Q: The target is large ribosomal subunit protein uL23 from Phycisphaeraceae, possibly a single domain of it.

Target sequence: MLDATQIIKRPIITEKTTWEAGSRNRYAFEIHKDATKPQVAASIAKLYGVRVESVATMNRKGEAKRNRYGTTTTPTVKRAIVQLHAEDSIDLY

Starting nanobody, numbered sequentially: EVQLVESGGGLVQAGGSLRLSCVASGITLGYYPNAWYRQPPGNERDWVATINSKRTRYADSVKGRFTVSRDNAKNTLYLQMNSLEPEDTATYYCWDVRHRIWGQGTLVTVSS

Predicted structure:
Amino acid sequence: MLDATQIIKRPIITEKTTWEAGSRNRYAFEIHKDATKPQVAASIAKLYGVRVESVATMNRKGEAKRNRYGTTTTPTVKRAIVQLHAEDSIDLY
Amino acid sequence: EVQLVESGGGLVQAGGSLRLSCVASGITLGYYPNAWYRQPPGNERDWVATINSKRTRYADSVKGRFTVSRDNAKNTLYLQMNSLEPEDTATYYCWDVRHRIWGQGTLVTVSS
Repeated sequence: MLDATQIIKRPIITEKTTWEAGSRNRYAFEIHKDATKPQVAASIAKLYGVRVESVATMNRKGEAKRNRYGTTTTPTVKRAIVQLHAEDSIDLY
Repeated sequence: EVQLVESGGGLVQAGGSLRLSCVASGITLGYYPNAWYRQPPGNERDWVATINSKRTRYADSVKGRFTVSRDNAKNTLYLQMNSLEPEDTATYYCWDVRHRIWGQGTLVTVSS
């Protein structure tokens, strides 16, 4: 069974996501490929001590690549956009 | 080497208190959240408390009894545990979210 530390892999930090965090209280994370929206919400609440109002997820399938042993597929990358309660925030420095 | 080292666990009677410490080395505690988790014998690891730069949060089962704090000058995370109950028996772990590392754990046993 996956715990919160396995469900939430890392924050996605870009100029856009940093602006969204400061301006809109929205945070982007790379998450486990099998994570569901409720699992993400619970995990963020536990890891960061915050209340989560909504979660949007997006699945990104891996790319097929050839190597000397045949065809391989890069890992599926799954992302979540997490909206926090107005009184809560996450420090992403 | 980056590591977290918990200490302060031990055997205590129900109603007693303990203060756990988690000393960080190789990293600096500060802006990013730190948390305490616990793993009761034979059970999964459960969230206990989180501290970030603005506030603290607690699992419902420990609210009012446990207090998480952080001394950035000493690079140490604390958990003050009061009014301990046998259900609090567990190995307690600290967690650093930025570096995604666990400590080794410190065992707390609460006897009735």

A: All structures and binding effects here are computational predictions, with no experimental measurements behind them.

Q: What does Tyr32Thr + Arg98Tyr do to the nanobody? In CDR1, Tyr32 lies against target Asp91, Leu92 and Tyr93, hydrogen-bonding to the Tyr93 backbone. In CDR3, Arg98 grazes Tyr93.

A: The modelled interface deteriorates, and the nanobody has no reliable placement. Threonine may be too short to replace Tyr32, but either substitution could be responsible. The starting design remains the reference.

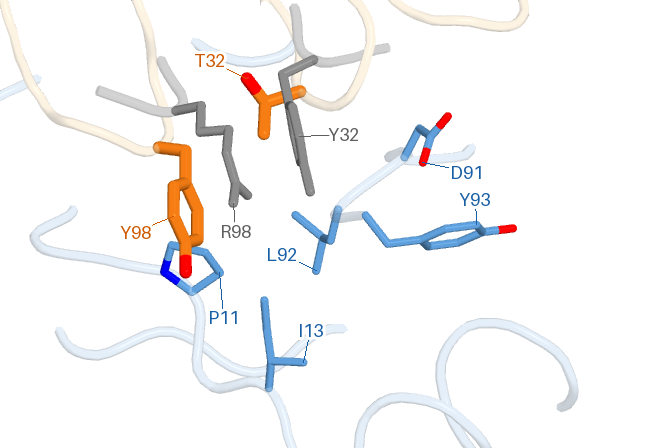
Tyr32Thr + Arg98Tyr near target Asp91, Leu92 and Tyr93, with old side chains gray, new ones orange and target residues blue. In every panel, a dashed line is a polar contact in that particular model; the text goes by what most predictions agree on, which may be fewer bonds.

Q: And Arg98Leu alone, at that light contact with target Tyr93?

A: Predicted affinity falls, so it is dropped. The binding position becomes uncertain, which so marginal a contact does not explain.

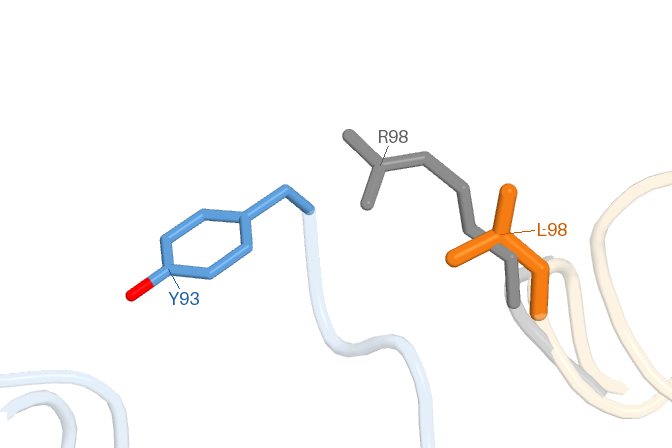
Arg98Leu beside target Tyr93.

Q: Next is Arg55Val + Arg100Ser. Arg55, in CDR2, forms a salt bridge with target Asp88. Arg100, in CDR3, rests on target Lys9 and hydrogen-bonds to the backbone of Thr5, Ile8 and Lys9.

A: The modelled interaction gets weaker, with no dependable arrangement of the complex. Both replacements are short and uncharged, so they probably cannot reach or satisfy the arginines' partners.

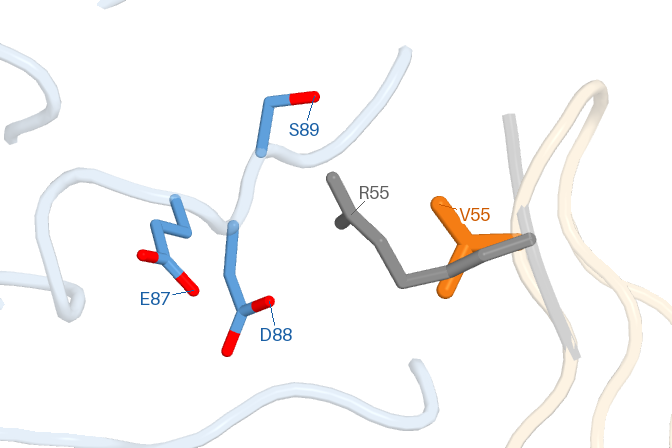
Arg55Val, overlaid on the reference pose, near target Glu87, Asp88 and Ser89.

Q: What if Arg55Asn alone replaces the partner of target Asp88?

A: Predicted affinity falls, and the pose is unresolved. Asparagine can hydrogen-bond but cannot form a salt bridge, suggesting that polarity without charge and reach is insufficient here.

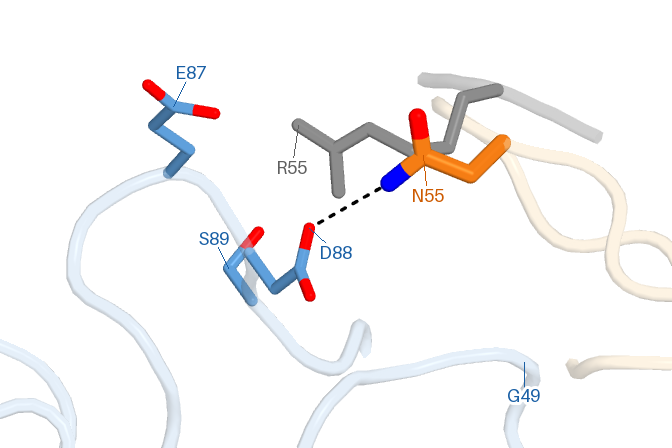
Arg55Asn near target Gly49, Glu87, Asp88 and Ser89.

Q: How about Tyr31Asn + Asn52Gln? Tyr31 in CDR1 brushes target Asp91, while Asn52 in CDR2 hydrogen-bonds to the backbone of target Tyr48.

A: The modelled interface deteriorates, leaving the reference unchanged. No trustworthy pose emerges. Glutamine's extra carbon might misplace the amide, though the lost Tyr31 ring could also matter.

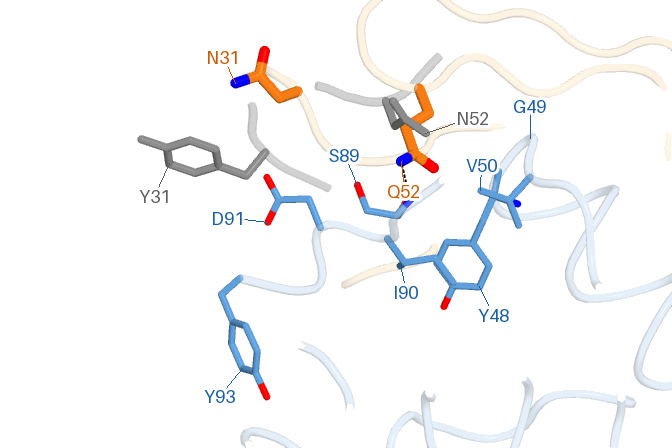
Tyr31Asn + Asn52Gln near target Tyr48, Gly49 and Asp91.

Q: Then comes Lys54Arg + Val97Thr. Lys54 in CDR2 hydrogen-bonds to target Ser89, and Val97 in CDR3 sits against target Tyr48.

A: Predicted affinity rises sharply, and this becomes the reference. Arg54 hydrogen-bonds to the target's Glu87 backbone. Thr97 touches target Leu47 and Tyr48 and bonds to the Leu47 backbone. Binder Tyr31 gains a hydrogen bond with target Asp91, while Tyr32 leaves target Leu92 and Thr50 leaves target Tyr48.

Threonine keeps valine's shape but adds a hydroxyl, which plausibly suits the exposed backbone where this target helix ends. The credit cannot be divided between the substitutions.

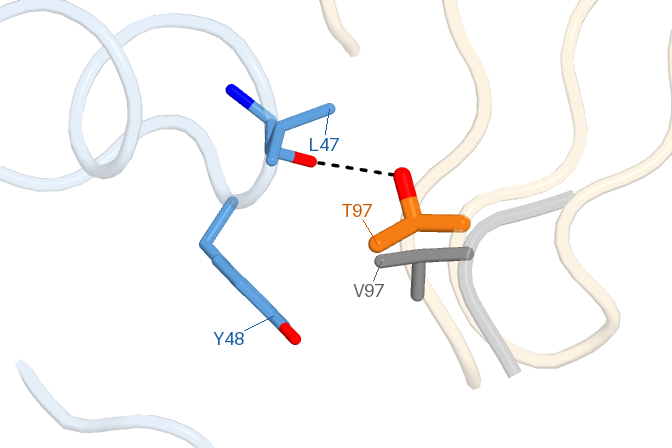
Val97Thr beside target Leu47 and Tyr48.

Q: From there, what about Arg57Leu + Arg98Leu? Arg57 in CDR2 lies against target Gly49, and Arg98 skims target Leu92 and Tyr93.

A: The modelled interaction gets stronger, so both are carried forward. Leu57 keeps the Gly49 contact, Leu98 has no persistent partner, and framework Arg45 gains a salt bridge with target Asp3. Leucine may cover Gly49 without bringing positive charge near target Arg51. Arg98Leu alone was unfavorable earlier, but the background has changed, so its contribution is unclear.

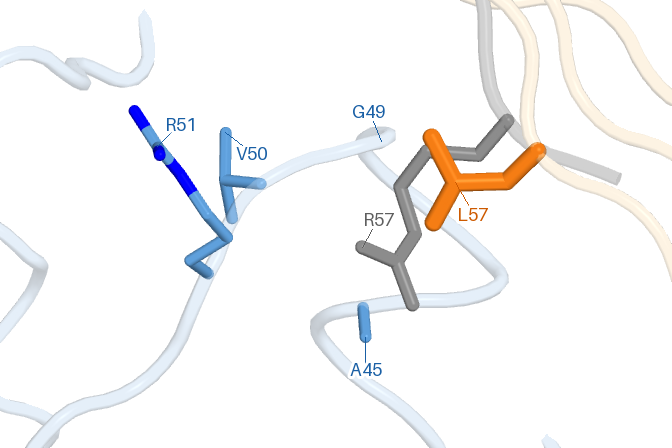
Arg57Leu near target Ala45, Gly49, Val50 and Arg51.

Q: How does Thr50Tyr + Arg54Asn fare? Thr50 in CDR2 touches target Lys46 and bonds to its backbone, while Arg54 bonds to the target's Glu87 backbone.

A: Predicted affinity falls steeply, and the complex has no convincing geometry. Tyrosine may crowd the helix that threonine fits against, and asparagine may fall short of Glu87.

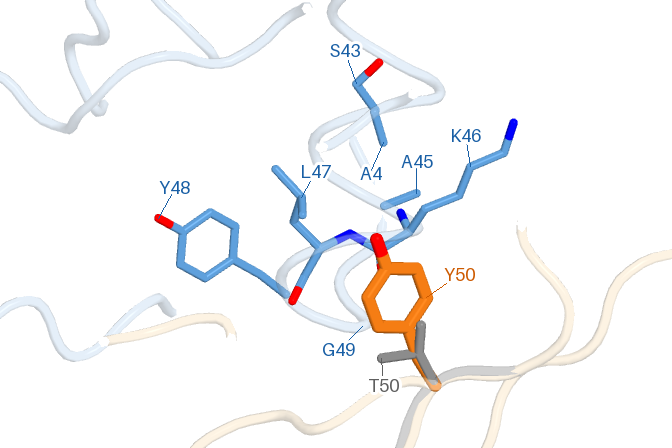
Thr50Tyr, overlaid on the reference pose, near target Ala45, Lys46, Leu47 and Tyr48.

Q: His99 in CDR3 has no lasting contact with the target. What happens with His99Arg?

A: The modelled interface improves, making this the new reference. Arg99 has no lasting contact either, so direct interactions do not explain the gain. An effect on loop shape or overall charge is possible.

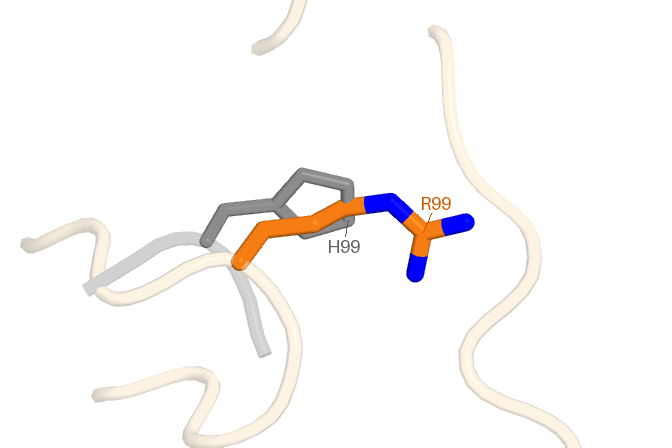
His99Arg, with no target residue close enough to draw.

Q: Consider Tyr32Val + Arg100Tyr. Tyr32 now touches target Asp91 and bonds to the Tyr93 backbone. Arg100 still bonds to the backbone of target Thr5, Ile8 and Lys9.

A: The modelled interaction gets much weaker, and the nanobody's position is uncertain. Valine's side chain cannot hydrogen-bond, and a tyrosine hydroxyl is unlikely to replace arginine's spread of donors. Either loss could account for it.

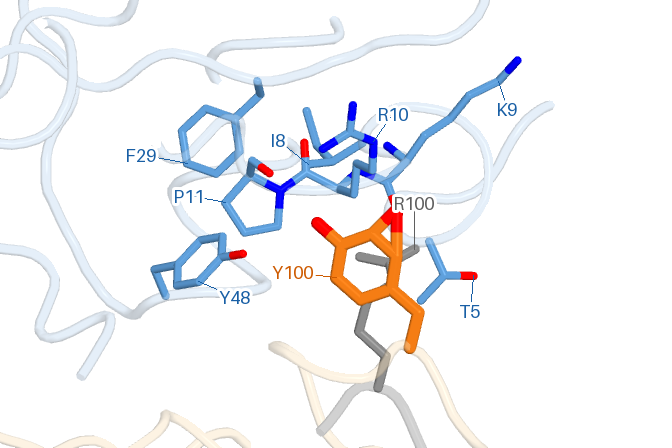
Arg100Tyr near target Thr5, Ile8, Lys9 and Arg10.

Q: And Tyr32Phe + Pro33Trp? Tyr32 holds those same contacts, and its CDR1 neighbor Pro33 rests against target Tyr48.

A: The modelled interface deteriorates badly, with no credible pose. Phenylalanine lacks the hydroxyl, while tryptophan adds considerable bulk and removes proline's restraint on the loop. This step cannot show whether the hydroxyl alone matters.

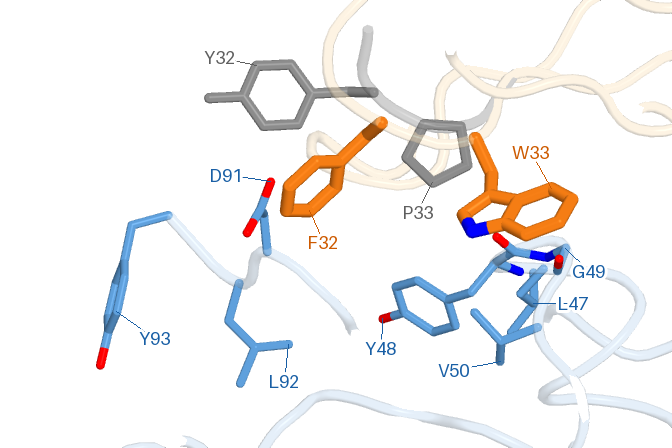
Tyr32Phe + Pro33Trp, overlaid on the reference pose, near target Tyr48, Asp91 and Tyr93.

Q: What does Arg55Tyr do? In this reference, Arg55 pairs with target Asp88, bonds to the Gly49 backbone and lies near the like-charged Arg51.

A: Predicted affinity falls a long way, and no placement is reliable. As with asparagine, a neutral side chain forfeits the salt bridge, which apparently outweighs any relief from repulsion by Arg51.

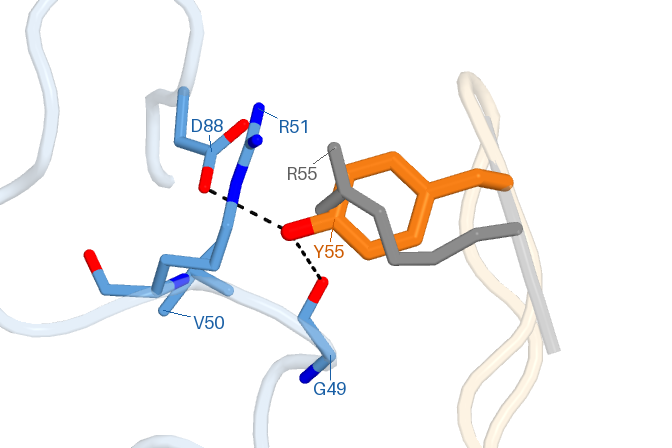
Arg55Tyr near target Gly49, Val50, Arg51 and Asp88.

Q: What about Pro33Gly + Leu57Phe, where Pro33 meets target Tyr48 and Leu57 covers target Gly49?

A: The modelled interaction gets far weaker. Gly33 only grazes target Leu47, while Phe57 still covers Gly49. Binder Tyr32 picks up target Tyr48 and Leu92, but framework Tyr37 loses target Thr5. Glycine may loosen CDR1 as well as removing proline's contact surface, though phenylalanine could contribute too.

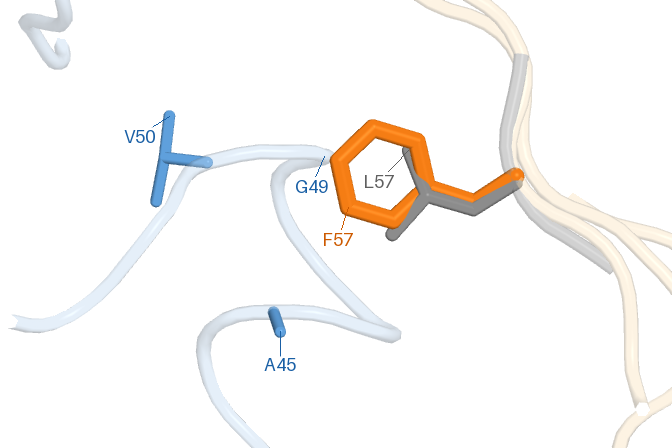
Leu57Phe near target Ala45, Gly49 and Val50.

Q: Tyr32Trp + Arg55Lys keeps an aromatic ring and a positive charge. Tyr32 bonds to the target's Tyr93 backbone, and Arg55 engages target Gly49 and Asp88. What follows?

A: Predicted affinity falls substantially. Trp32 touches target Asp91 and Tyr93 without the hydrogen bond. Lys55 keeps the Asp88 salt bridge and stays near Arg51, but loses the Gly49 bond. Binder Tyr37 again leaves target Thr5. Ring and charge together seem insufficient without the backbone hydrogen bonds.

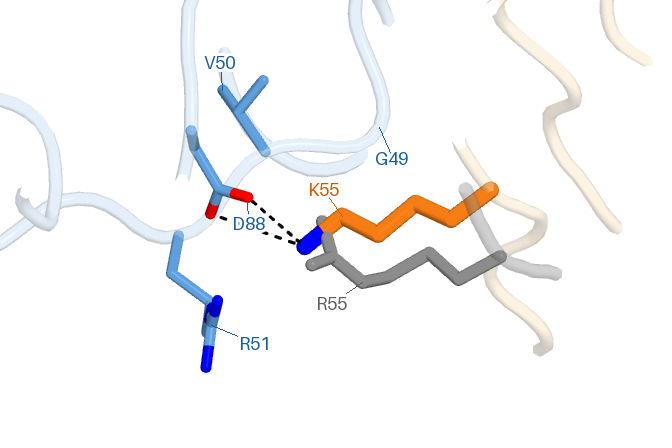
Arg55Lys near target Gly49, Val50, Arg51 and Asp88.

Q: How does Arg54Tyr + Trp95Tyr compare? Arg54 bonds to the target's Glu87 backbone, and Trp95 in CDR3 lies across target Thr5 and Leu47.

A: The modelled interface deteriorates markedly. Tyr54 touches target Asp88 and hydrogen-bonds to Ser89, and binder Asn52, Arg55 and Leu98 gain contacts. However, Tyr95 reaches only Thr5, and binder Arg100 loses its Thr5 bond and its close fit against Lys9. The smaller ring may unsettle this patch more than the new contacts can offset.

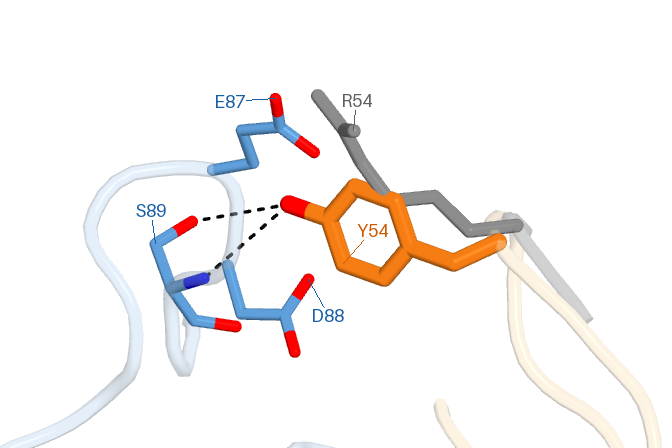
Arg54Tyr near target Glu87, Asp88 and Ser89.

Q: What does Leu57Gly alone do at the contact with target Gly49?

A: The modelled interaction gets much weaker. Gly57 has no stable contact, and binder Tyr37 loses target Thr5. Because target Gly49 has no side chain, the binder probably has to supply the bulk here. Added flexibility in CDR2 may also hurt.

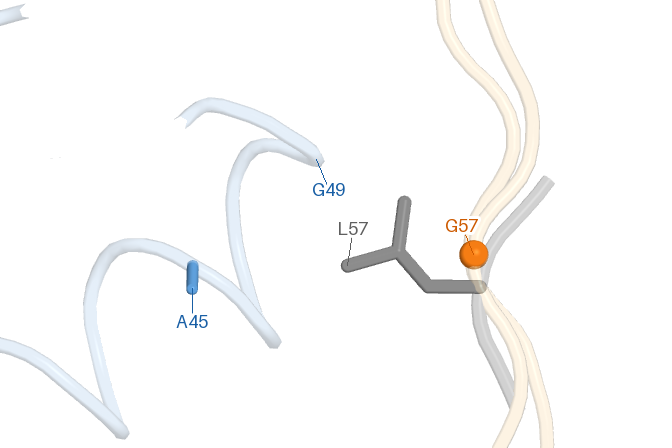
Leu57Gly near target Ala45 and Gly49.

Q: And Arg54His + Trp95Leu, again replacing the partner of the target's Glu87 backbone and the ring spanning target Thr5 and Leu47?

A: Predicted affinity falls heavily. His54 has no consistent partner, and Leu95 only skims Thr5 and Leu47. Binder Leu98 gains target Leu92, but Tyr37 loses target Thr5 and Arg100 no longer rests on target Lys9. Both replacements appear too small for the original contacts.

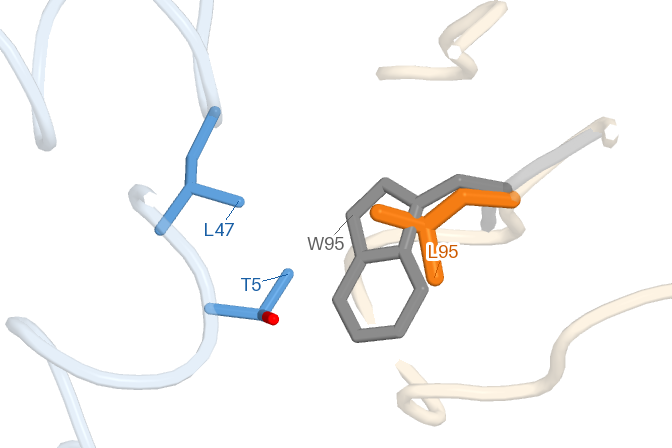
Trp95Leu beside target Thr5 and Leu47.

Q: Which design is best overall?

A: The one carrying Lys54Arg + Arg57Leu + Val97Thr + Arg98Leu + His99Arg. Its predicted affinity is far above the starting design's, and its interface is modelled with confidence.

Final sequence: EVQLVESGGGLVQAGGSLRLSCVASGITLGYYPNAWYRQPPGNERDWVATINSRRTLYADSVKGRFTVSRDNAKNTLYLQMNSLEPEDTATYYCWDTLRRIWGQGTLVTVSS

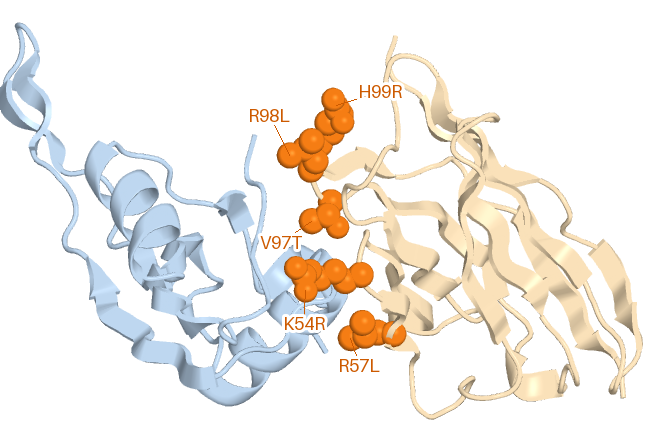
The whole final complex, with the target pale blue, the binder pale orange and side chains that differ from the start as orange spheres.

Q: What does this target want from a binder?

A: The predictions favor hydrogen bonds to its backbone, supported by well-fitted side chains. Around target Lys46 to Gly49, they favor small polar binder residues, Thr50, Asn52 and Thr97, with Pro33 against Tyr48 and Leu57 covering Gly49.

The target's acidic loop suits long, positive side chains: binder Arg55 for the Asp88 salt bridge and Arg54 for the Glu87 backbone. At the target's C-terminus, binder Tyr32 supplies both a ring and a hydrogen bond, and Leu98 touches Tyr93 in this model.

Near the target's N-terminus, binder Trp95, Tyr37 and Trp102 surround Thr5, Arg100 bonds to the nearby backbone, and Glu44 and Arg45 meet target Met1 and Asp3. Binder Arg99 is favored for reasons the contacts leave open.

The clearest things to avoid are a neutral residue at binder position 55 and glycine at 57. The predictions also disfavor replacing Tyr32, Pro33 or Arg100, enlarging Thr50 or Asn52, and shrinking Arg54 or Trp95, though that evidence comes only from paired substitutions.